# Nanobody edits at the surface of a Planctomycetota HPt domain

The target was an HPt (histidine phosphotransfer) domain-containing protein from Planctomycetota. The site considered here lay almost entirely on its helices.

Target sequence: MNAKSDMSKLSSEQRQRFASAIERVGDDEDILIVLAEMASEDAPVLMKKLEGEISNGFFDAAAQTAHALKGLLSTFETGEPVEGLQSLIDSARQGDEKETTQLFNSLKPELLNLVDLVSQLP

Starting nanobody (VHH) sequence: DVQLVESGGGLVQAGGSLRLSCAASGFTFFTLRSYWGRQAPGKGREWVSDIEWLTGETYYASSVKGRFTISRDNAKNTLYLQMNNLKPEDTALYYCVKMVLTRSRGLLDVWGQGTQVTVSS

Predicted structure:
């Protein structure tokens, strides 16, 4: 029997989905679970803040908030949709209102889905 | 509380090099991302470079790309900025910022006081 699997707090599906994230924290699932708890509380707040900053045209602030959101979620996912936040950051730093808004709208559903998956970690 | 202390600033001639350090101390926290910013007297803050702590991915402002290198040492909980081929326009107060997760306050940015870099022509 795999003793490590028997002591896991994550389901087999969760371990598979977050395998790379588990490796990044040194195979310490307890660290990932703590980070997931914090992220599930903070990511929705950052998402709402980012949306407001884009809507109000505060693009320097939006770049900072998107940067924070990317850093937080990069713990769990380095590909899409998190990778797409870099394009949003770059666009916001250029002050490109139209592109920044379009990027956010396209990323939002995928980001919310990722946050939901993270929030389901025990 | 988490505290950040920058060091390594000073006066250097154009074309020279400096290495800045940002040491973190305080209670237990988990670092997500760190970055360097700078502010010349009477001017706004400018983002310089950042690093995603876990992945090691790095990013640079166009004005410093190819000349500056950000890095970190996880064991020492320290952020570095290697600055090569320095120019007078790089003169500024350089400060580090750490984005951290703490149990008591959640996600927050911690700011250092800064270290002065002066590049003479």
């Amino acid at each position: 029997m795999n003793a490590k699997s028997d002591m896991s707090k994550l389901s087999s599906e969760q371990r598979q989905r977050f395998a790379s994230a588990i490796e990044r924290v040194g195979d310490d699932e307890d660290i990932l679970i703590v980070l997931a708890e914090m992220a599930s509380e903070d990511a929705p707040v950052l998402m709402k803040k980012l949306e407001g900053e884009i809507s109000n045209g505060f693009f320097d602030a939006a770049a900072q908030t998107a940067h924070a959101l990317k850093g937080l979620l990069s713990t769990f996912e380095t590909g899409e949709p998190v990778e797409g936040l870099q394009s949003l950051i770059d666009s916001a730093r250029q002050g490109d209102e139209k592109e920044t808004t379009q990027l956010f709208n396209s990323l939002k559903p995928e980001l919310l889905n990722l946050v939901d998956l993270v929030s389901q970690l025990p | 509380d988490v505290q950040l202390v920058e060091s390594g600033g000073g006066l250097v001639q154009a074309g020279g090099s400096l290495r800045l350090s940002c040491a973190a101390s305080g209670f237990t926290f988990f670092t997500l991302r760190s970055y360097w910013g700078r502010q010349a007297p009477g001017k706004g803050r400018e983002w310089v470079s950042d690093i995603e702590w876990l992945t090691g991915e790095t990013y640079y402002a166009s004005s410093v790309k190819g000349r500056f290198t950000i890095s970190r040492d996880n064991a020492k909980n320290t952020l570095y900025l290697q600055m090569n081929n320095l120019k007078p326009e790089d003169t500024a107060l350089y400060y580090c910022v750490k984005m951290v997760l703490t149990r008591s306050r959640g996600l927050l940015d911690v700011w250092g006081q800064g270290t002065q870099v002066t590049v003479s022509s």

All structures and changes in binding were computed, not measured. Each variant was made from, and compared with, the best design so far, called the reference. Numbering is sequential along each chain rather than by an antibody scheme, and residues belong to the nanobody unless marked as the target's.

## The CDR loops

The first variant combined L32V in CDR1 with G106A and L107I in CDR3, and its predicted affinity was lower than that of the starting design. Neither could be placed reliably on the target, so contacts could not explain the difference.

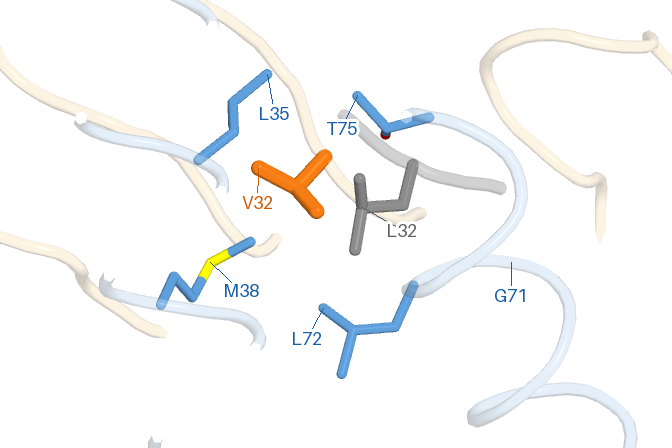
L32V near target L35, M38, G71, L72 and T75, with the old side chain gray, the new one orange and target residues blue. These views use one predicted model apiece and draw its polar contacts as dashes; some don't hold up in repeat predictions, and the text doesn't count them.

The CDR3 edits M99E, L101F and L107G underperformed in silico. They added a charge, enlarged one hydrophobic side chain and removed another, but the binding mode stayed uncertain.

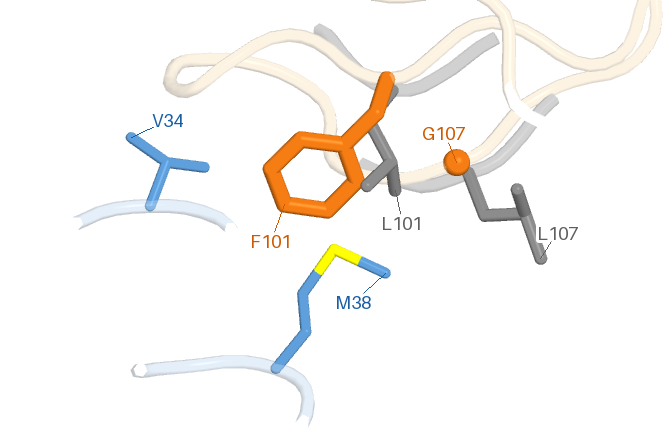
L101F and L107G near target V34 and M38, with the old binder laid onto the new pose.

With E52D and Y59L in CDR2, predicted affinity decreased. An acidic side chain was shortened and an aromatic ring removed, with no dependable structure to show which mattered.

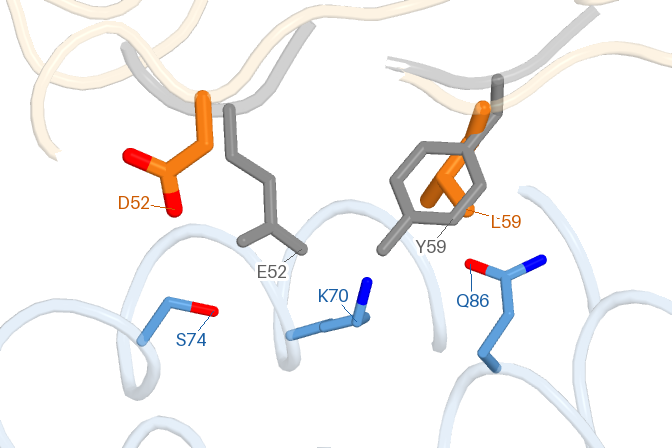
E52D and Y59L beside target K70, S74 and Q86.

F30W and L32N in CDR1 also lowered predicted affinity. Pairing a larger ring with a polar replacement for leucine left the nanobody's placement unresolved.

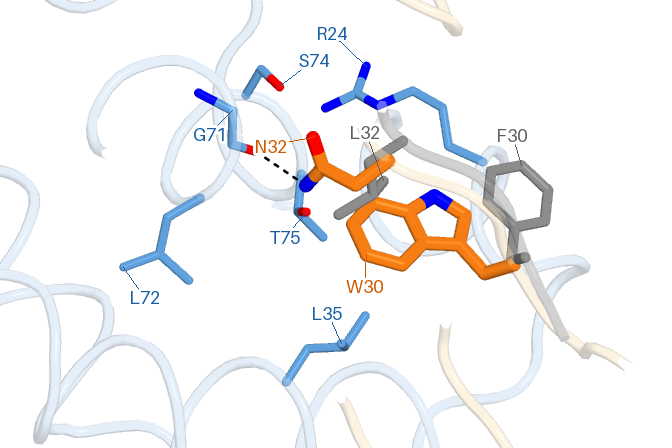
F30W and L32N near target R24, L35, G71 and L72, with the old binder superposed on the new pose.

L101H and R103G in CDR3 left predicted affinity about the same. Because the pose remained doubtful, this said little about what either position could contribute to a settled interface.

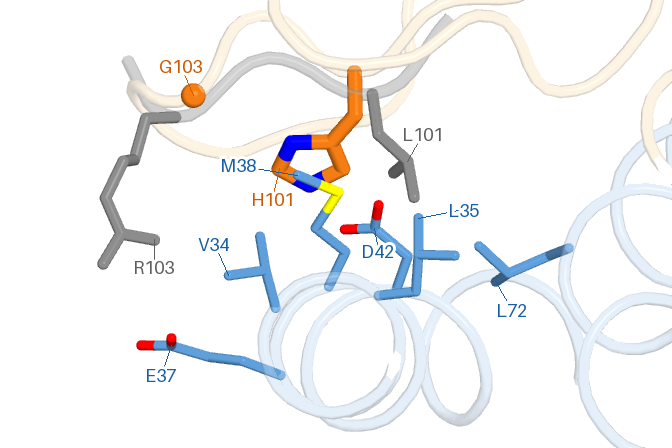
L101H and R103G near target E37, M38, D42 and L72.

A variant pairing E52K in CDR2 with L107M in CDR3 underperformed in silico. Neither the charge reversal nor the more flexible methionine could be tied to a trustworthy contact.

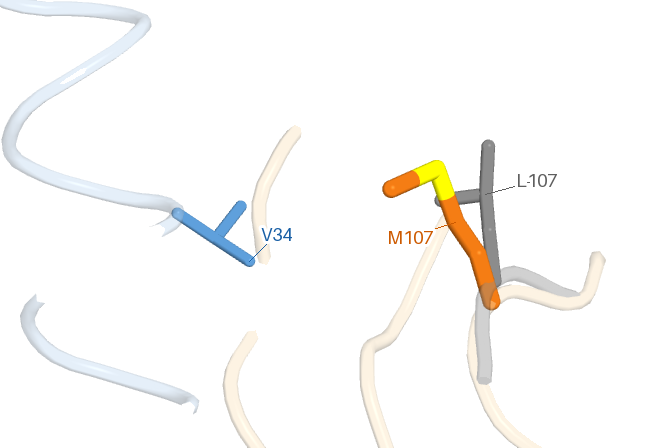
L107M near target V34, with the old binder overlaid on the new pose.

Predicted affinity was lower with M99R alone. Arginine apparently suited this CDR3 position less than uncharged methionine, although no reliable pose showed why. The starting design remained the reference.

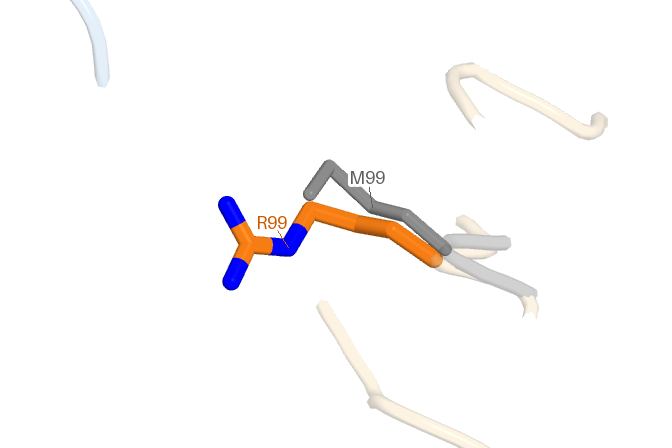
M99R, with the old binder laid onto the new pose and no target residue close enough to draw.

## Around target H67 and the neighbouring surface

R33M in CDR1 and E57K in CDR2 greatly increased predicted affinity, and this variant became the reference. The nanobody now adopted a well-defined pose, in which M33 rested against target H67 and K57 hydrogen-bonded to the backbone of target T78, a loop residue. Methionine offers a nonpolar surface to a histidine ring, and lysine, unlike glutamate, can donate a hydrogen bond. Either edit, or both, may have produced the gain.

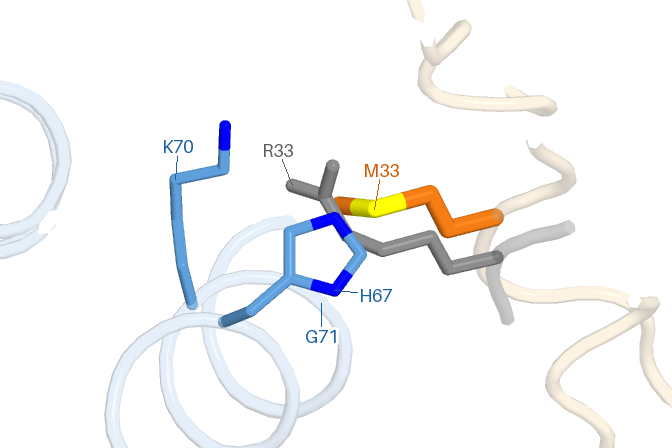
R33M beside target H67, K70 and G71.

L107V in CDR3 outperformed the reference in silico and was carried forward. The residue kept its backbone hydrogen bond to target D42 and now also nestled against target A68 and L72, while R103 gained a salt bridge to target E37. The shorter, branched valine probably fitted this hydrophobic patch better and let the loop settle.

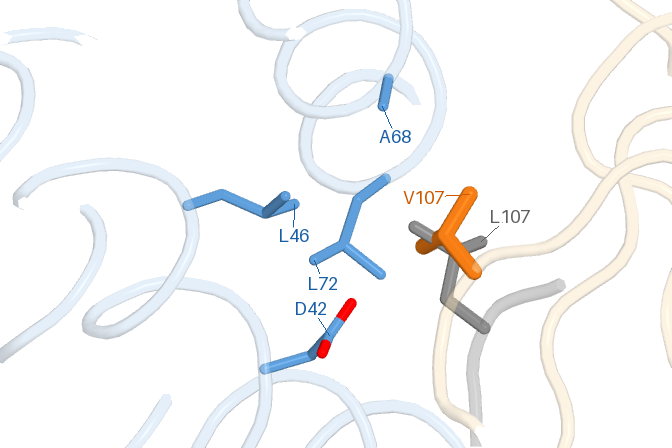
L107V among target D42, L46, A68 and L72.

Predicted affinity decreased with M33S in CDR1 and M99E in CDR3. Both methionines had lain against target H67, and M99 also against target A68. S33 only grazed the histidine, whereas E99 stayed against it and added a hydrogen bond but lost target A68. The new bond apparently did not repay the loss of nonpolar contact.

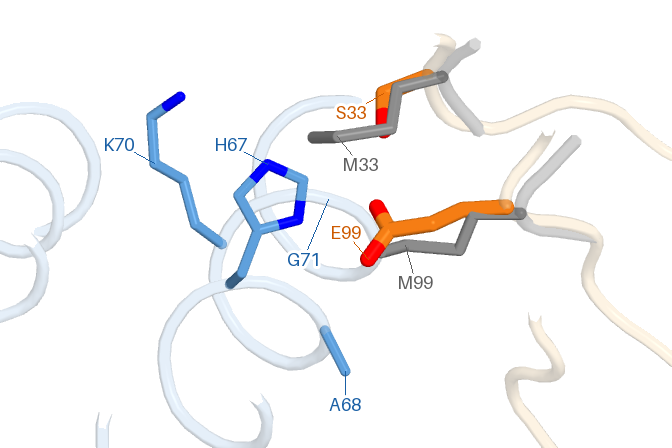
M33S and M99E around target H67, A68, K70 and G71.

Y59E in CDR2 and T102S in CDR3 gave higher predicted affinity, and both entered the reference. Y59 had contacted target K70 and Q86, of which E59 kept only Q86. Residue 102 brushed target M38 before and after, and L54 lost its contact with target R24. These changes did not account for the improvement.

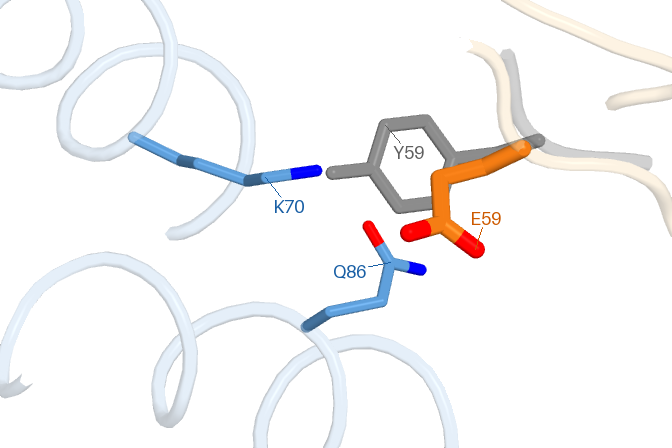
Y59E beside target K70 and Q86.

The CDR1 edit Y35D underperformed in silico. Tyrosine had packed against target H67, and aspartate formed a hydrogen bond to it instead. M33 gained contact with target G71, but T55 parted from target R24 and V107 from target A68. The result suggested that an aromatic surface was worth more here than a short, charged bonding partner.

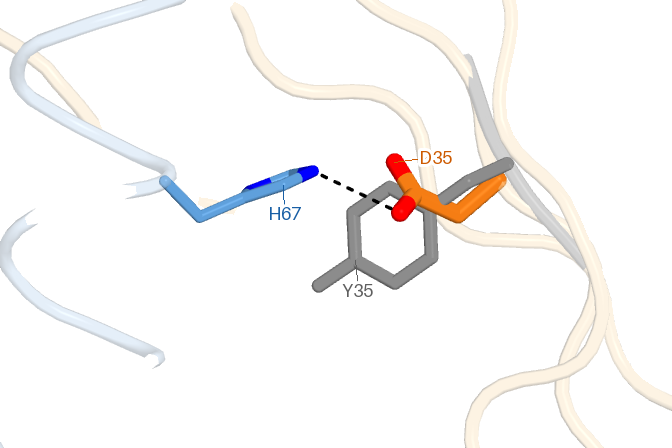
Y35D next to target H67.

## CDR2 near target R24, and the other loops

Predicted affinity increased with T55S in CDR2, which was retained. Threonine had leaned on target R24, whereas serine only skimmed target R24 and T78. Its neighbours, however, gained contacts: E52 with target S74, L54 with target R24 and K57 with target T78. Removing a methyl group may have let the whole loop sit closer.

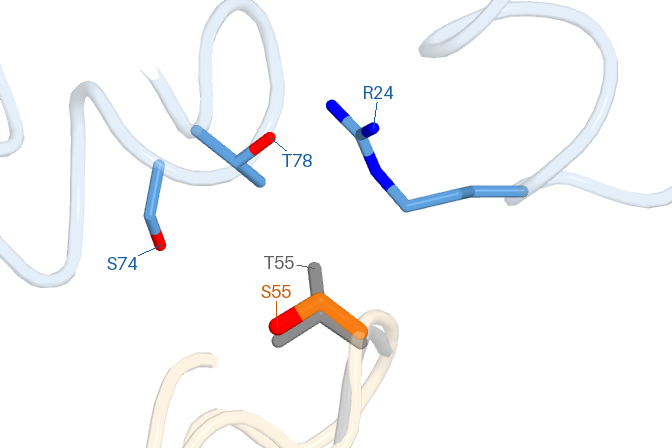
T55S near target R24, S74 and T78.

Y35R in CDR1 and L54F in CDR2 gave much lower predicted affinity. R35 stayed against target H67 and added a hydrogen bond, F54 extended its contact from target R24 to target V25 and L35, and F30 reached target V34 and M38. Meanwhile, W47, E52 and K57 lost their packing against target R93, S74 and T78, respectively. The larger ring or the new charge may have shifted the nanobody, trading useful contacts for poorer ones.

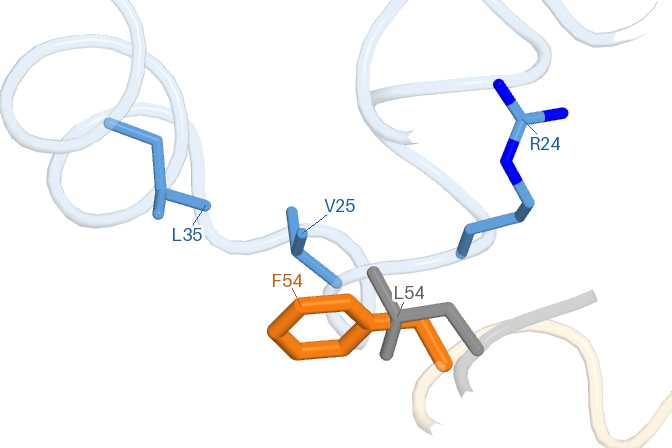
L54F beside target R24, V25 and L35.

The CDR3 pair R103W and G106N underperformed by a wide margin in silico. R103 had formed a salt bridge with target E37 and lain along target M38, but tryptophan found no lasting contact. Residue 106 remained at the fringe of target D42. R105 took over both of the arginine's partners and L54 reached target T75, evidently without compensating. Losing R103 was a plausible cause, although losing the flexible glycine could also have contributed.

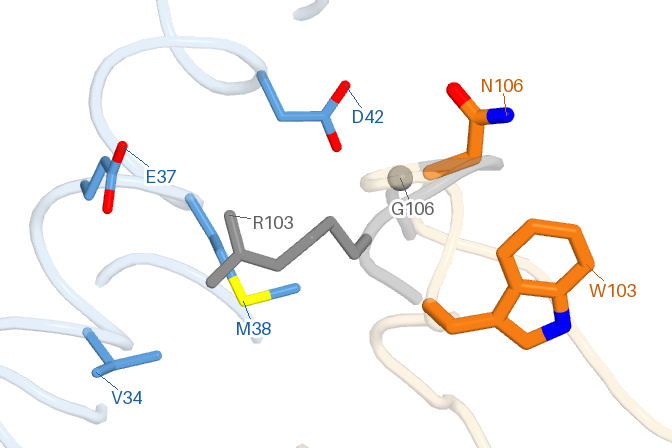
R103W and G106N near target V34, E37, M38 and D42.

Predicted affinity was essentially unchanged by E59N in CDR2, and the reference kept E59. Both side chains lay against target Q86, which suggested that this contact did not need a negative charge.

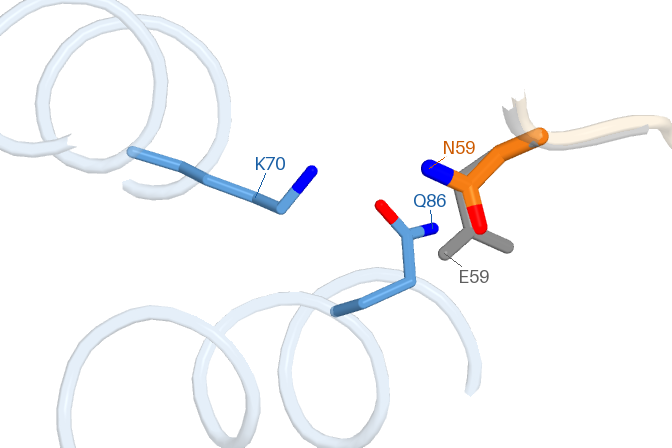
E59N beside target K70 and Q86.

With D50N, L54H and E59D, all in CDR2, predicted affinity decreased sharply. N50 lost the hydrogen bond that D50 had made to target H67, and the shorter D59 scarcely reached target Q86. H54 kept target R24 and added target T75, and F30 met target V34 and M38, but K57 no longer packed against target T78. Carboxylate is generally a stronger acceptor than an amide, so D50N may have been costly, but its effect was not isolated.

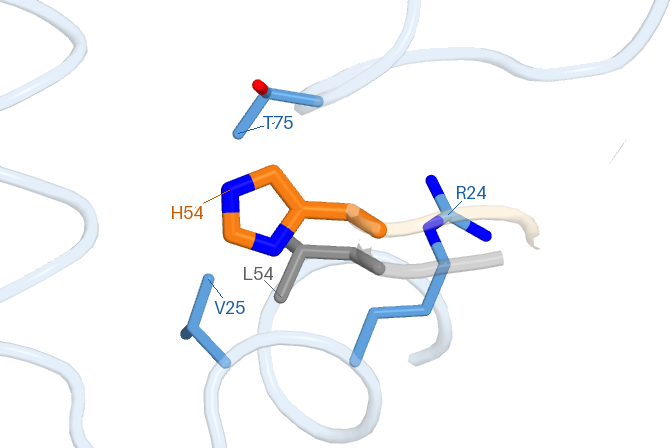
L54H near target R24, V25 and T75.

The combination of S34E in CDR1, W53F in CDR2 and L108F in CDR3 outperformed the reference in silico and replaced it. None of these residues held a steady contact with the target before or after. The backbone hydrogen bond from V107 to target D42, which had lapsed along the way, returned. The edits may therefore have acted indirectly, through loop shape.

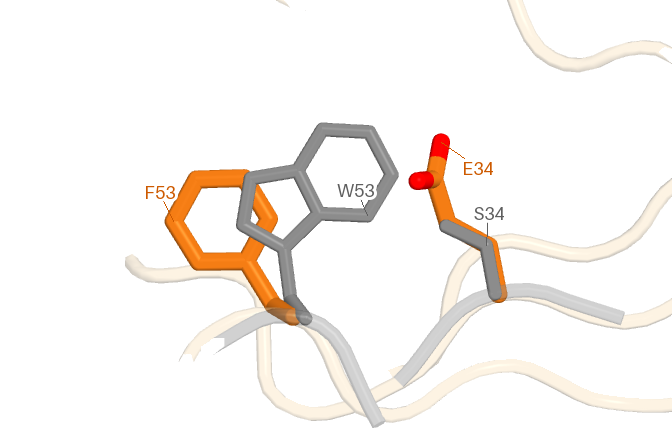
S34E and W53F, with no target residue close enough to draw.

## The whole interface

This last variant was the best overall, carrying R33M, S34E, W53F, T55S, E57K, Y59E, T102S, L107V and L108F. Its interface was modelled with confidence, and its predicted affinity was far higher than that of the starting design.

Final sequence: DVQLVESGGGLVQAGGSLRLSCAASGFTFFTLMEYWGRQAPGKGREWVSDIEFLSGKTEYASSVKGRFTISRDNAKNTLYLQMNNLKPEDTALYYCVKMVLSRSRGVFDVWGQGTQVTVSS

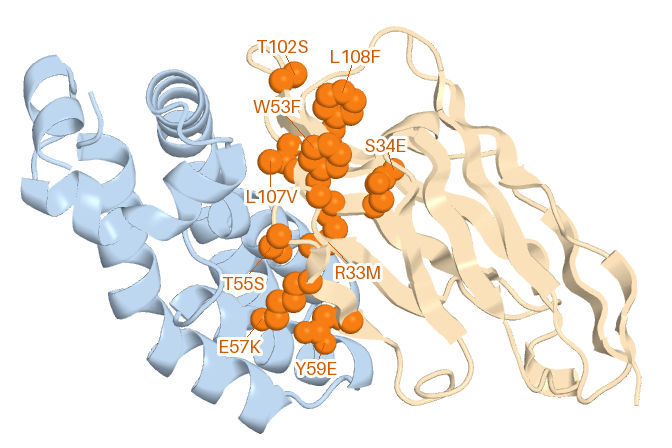
The final complex, with the target pale blue, the nanobody pale orange and side chains that differ from the start as orange spheres.

The predictions favored surrounding target H67 with nonpolar or aromatic side chains (M33, Y35 and M99), with D50 as its hydrogen-bond partner. They also favored hydrophobic cover nearby: F30 on target L35, L32 on target G71 and L72, L101 on target M38 and L72, and a compact V107 on target A68 and L72, its backbone bonded to target D42.

The preferred design matched charges by pairing R103 with target E37 and E52 with target K70. A small serine at 55 accompanied L54 against target R24 and T75, and framework W47 met target R93. Either glutamate or asparagine served at 59, opposite target Q86, and K57 arrived together with M33 in the largest gain.

The predictions disfavored variants that put charge at 35 or 99, shrank M33, placed a ring at 54, or replaced D50 or R103 in the settled interface, although most of these edits were tested only in combination. New hydrogen bonds to target H67 did not raise predicted affinity when packing was lost in exchange.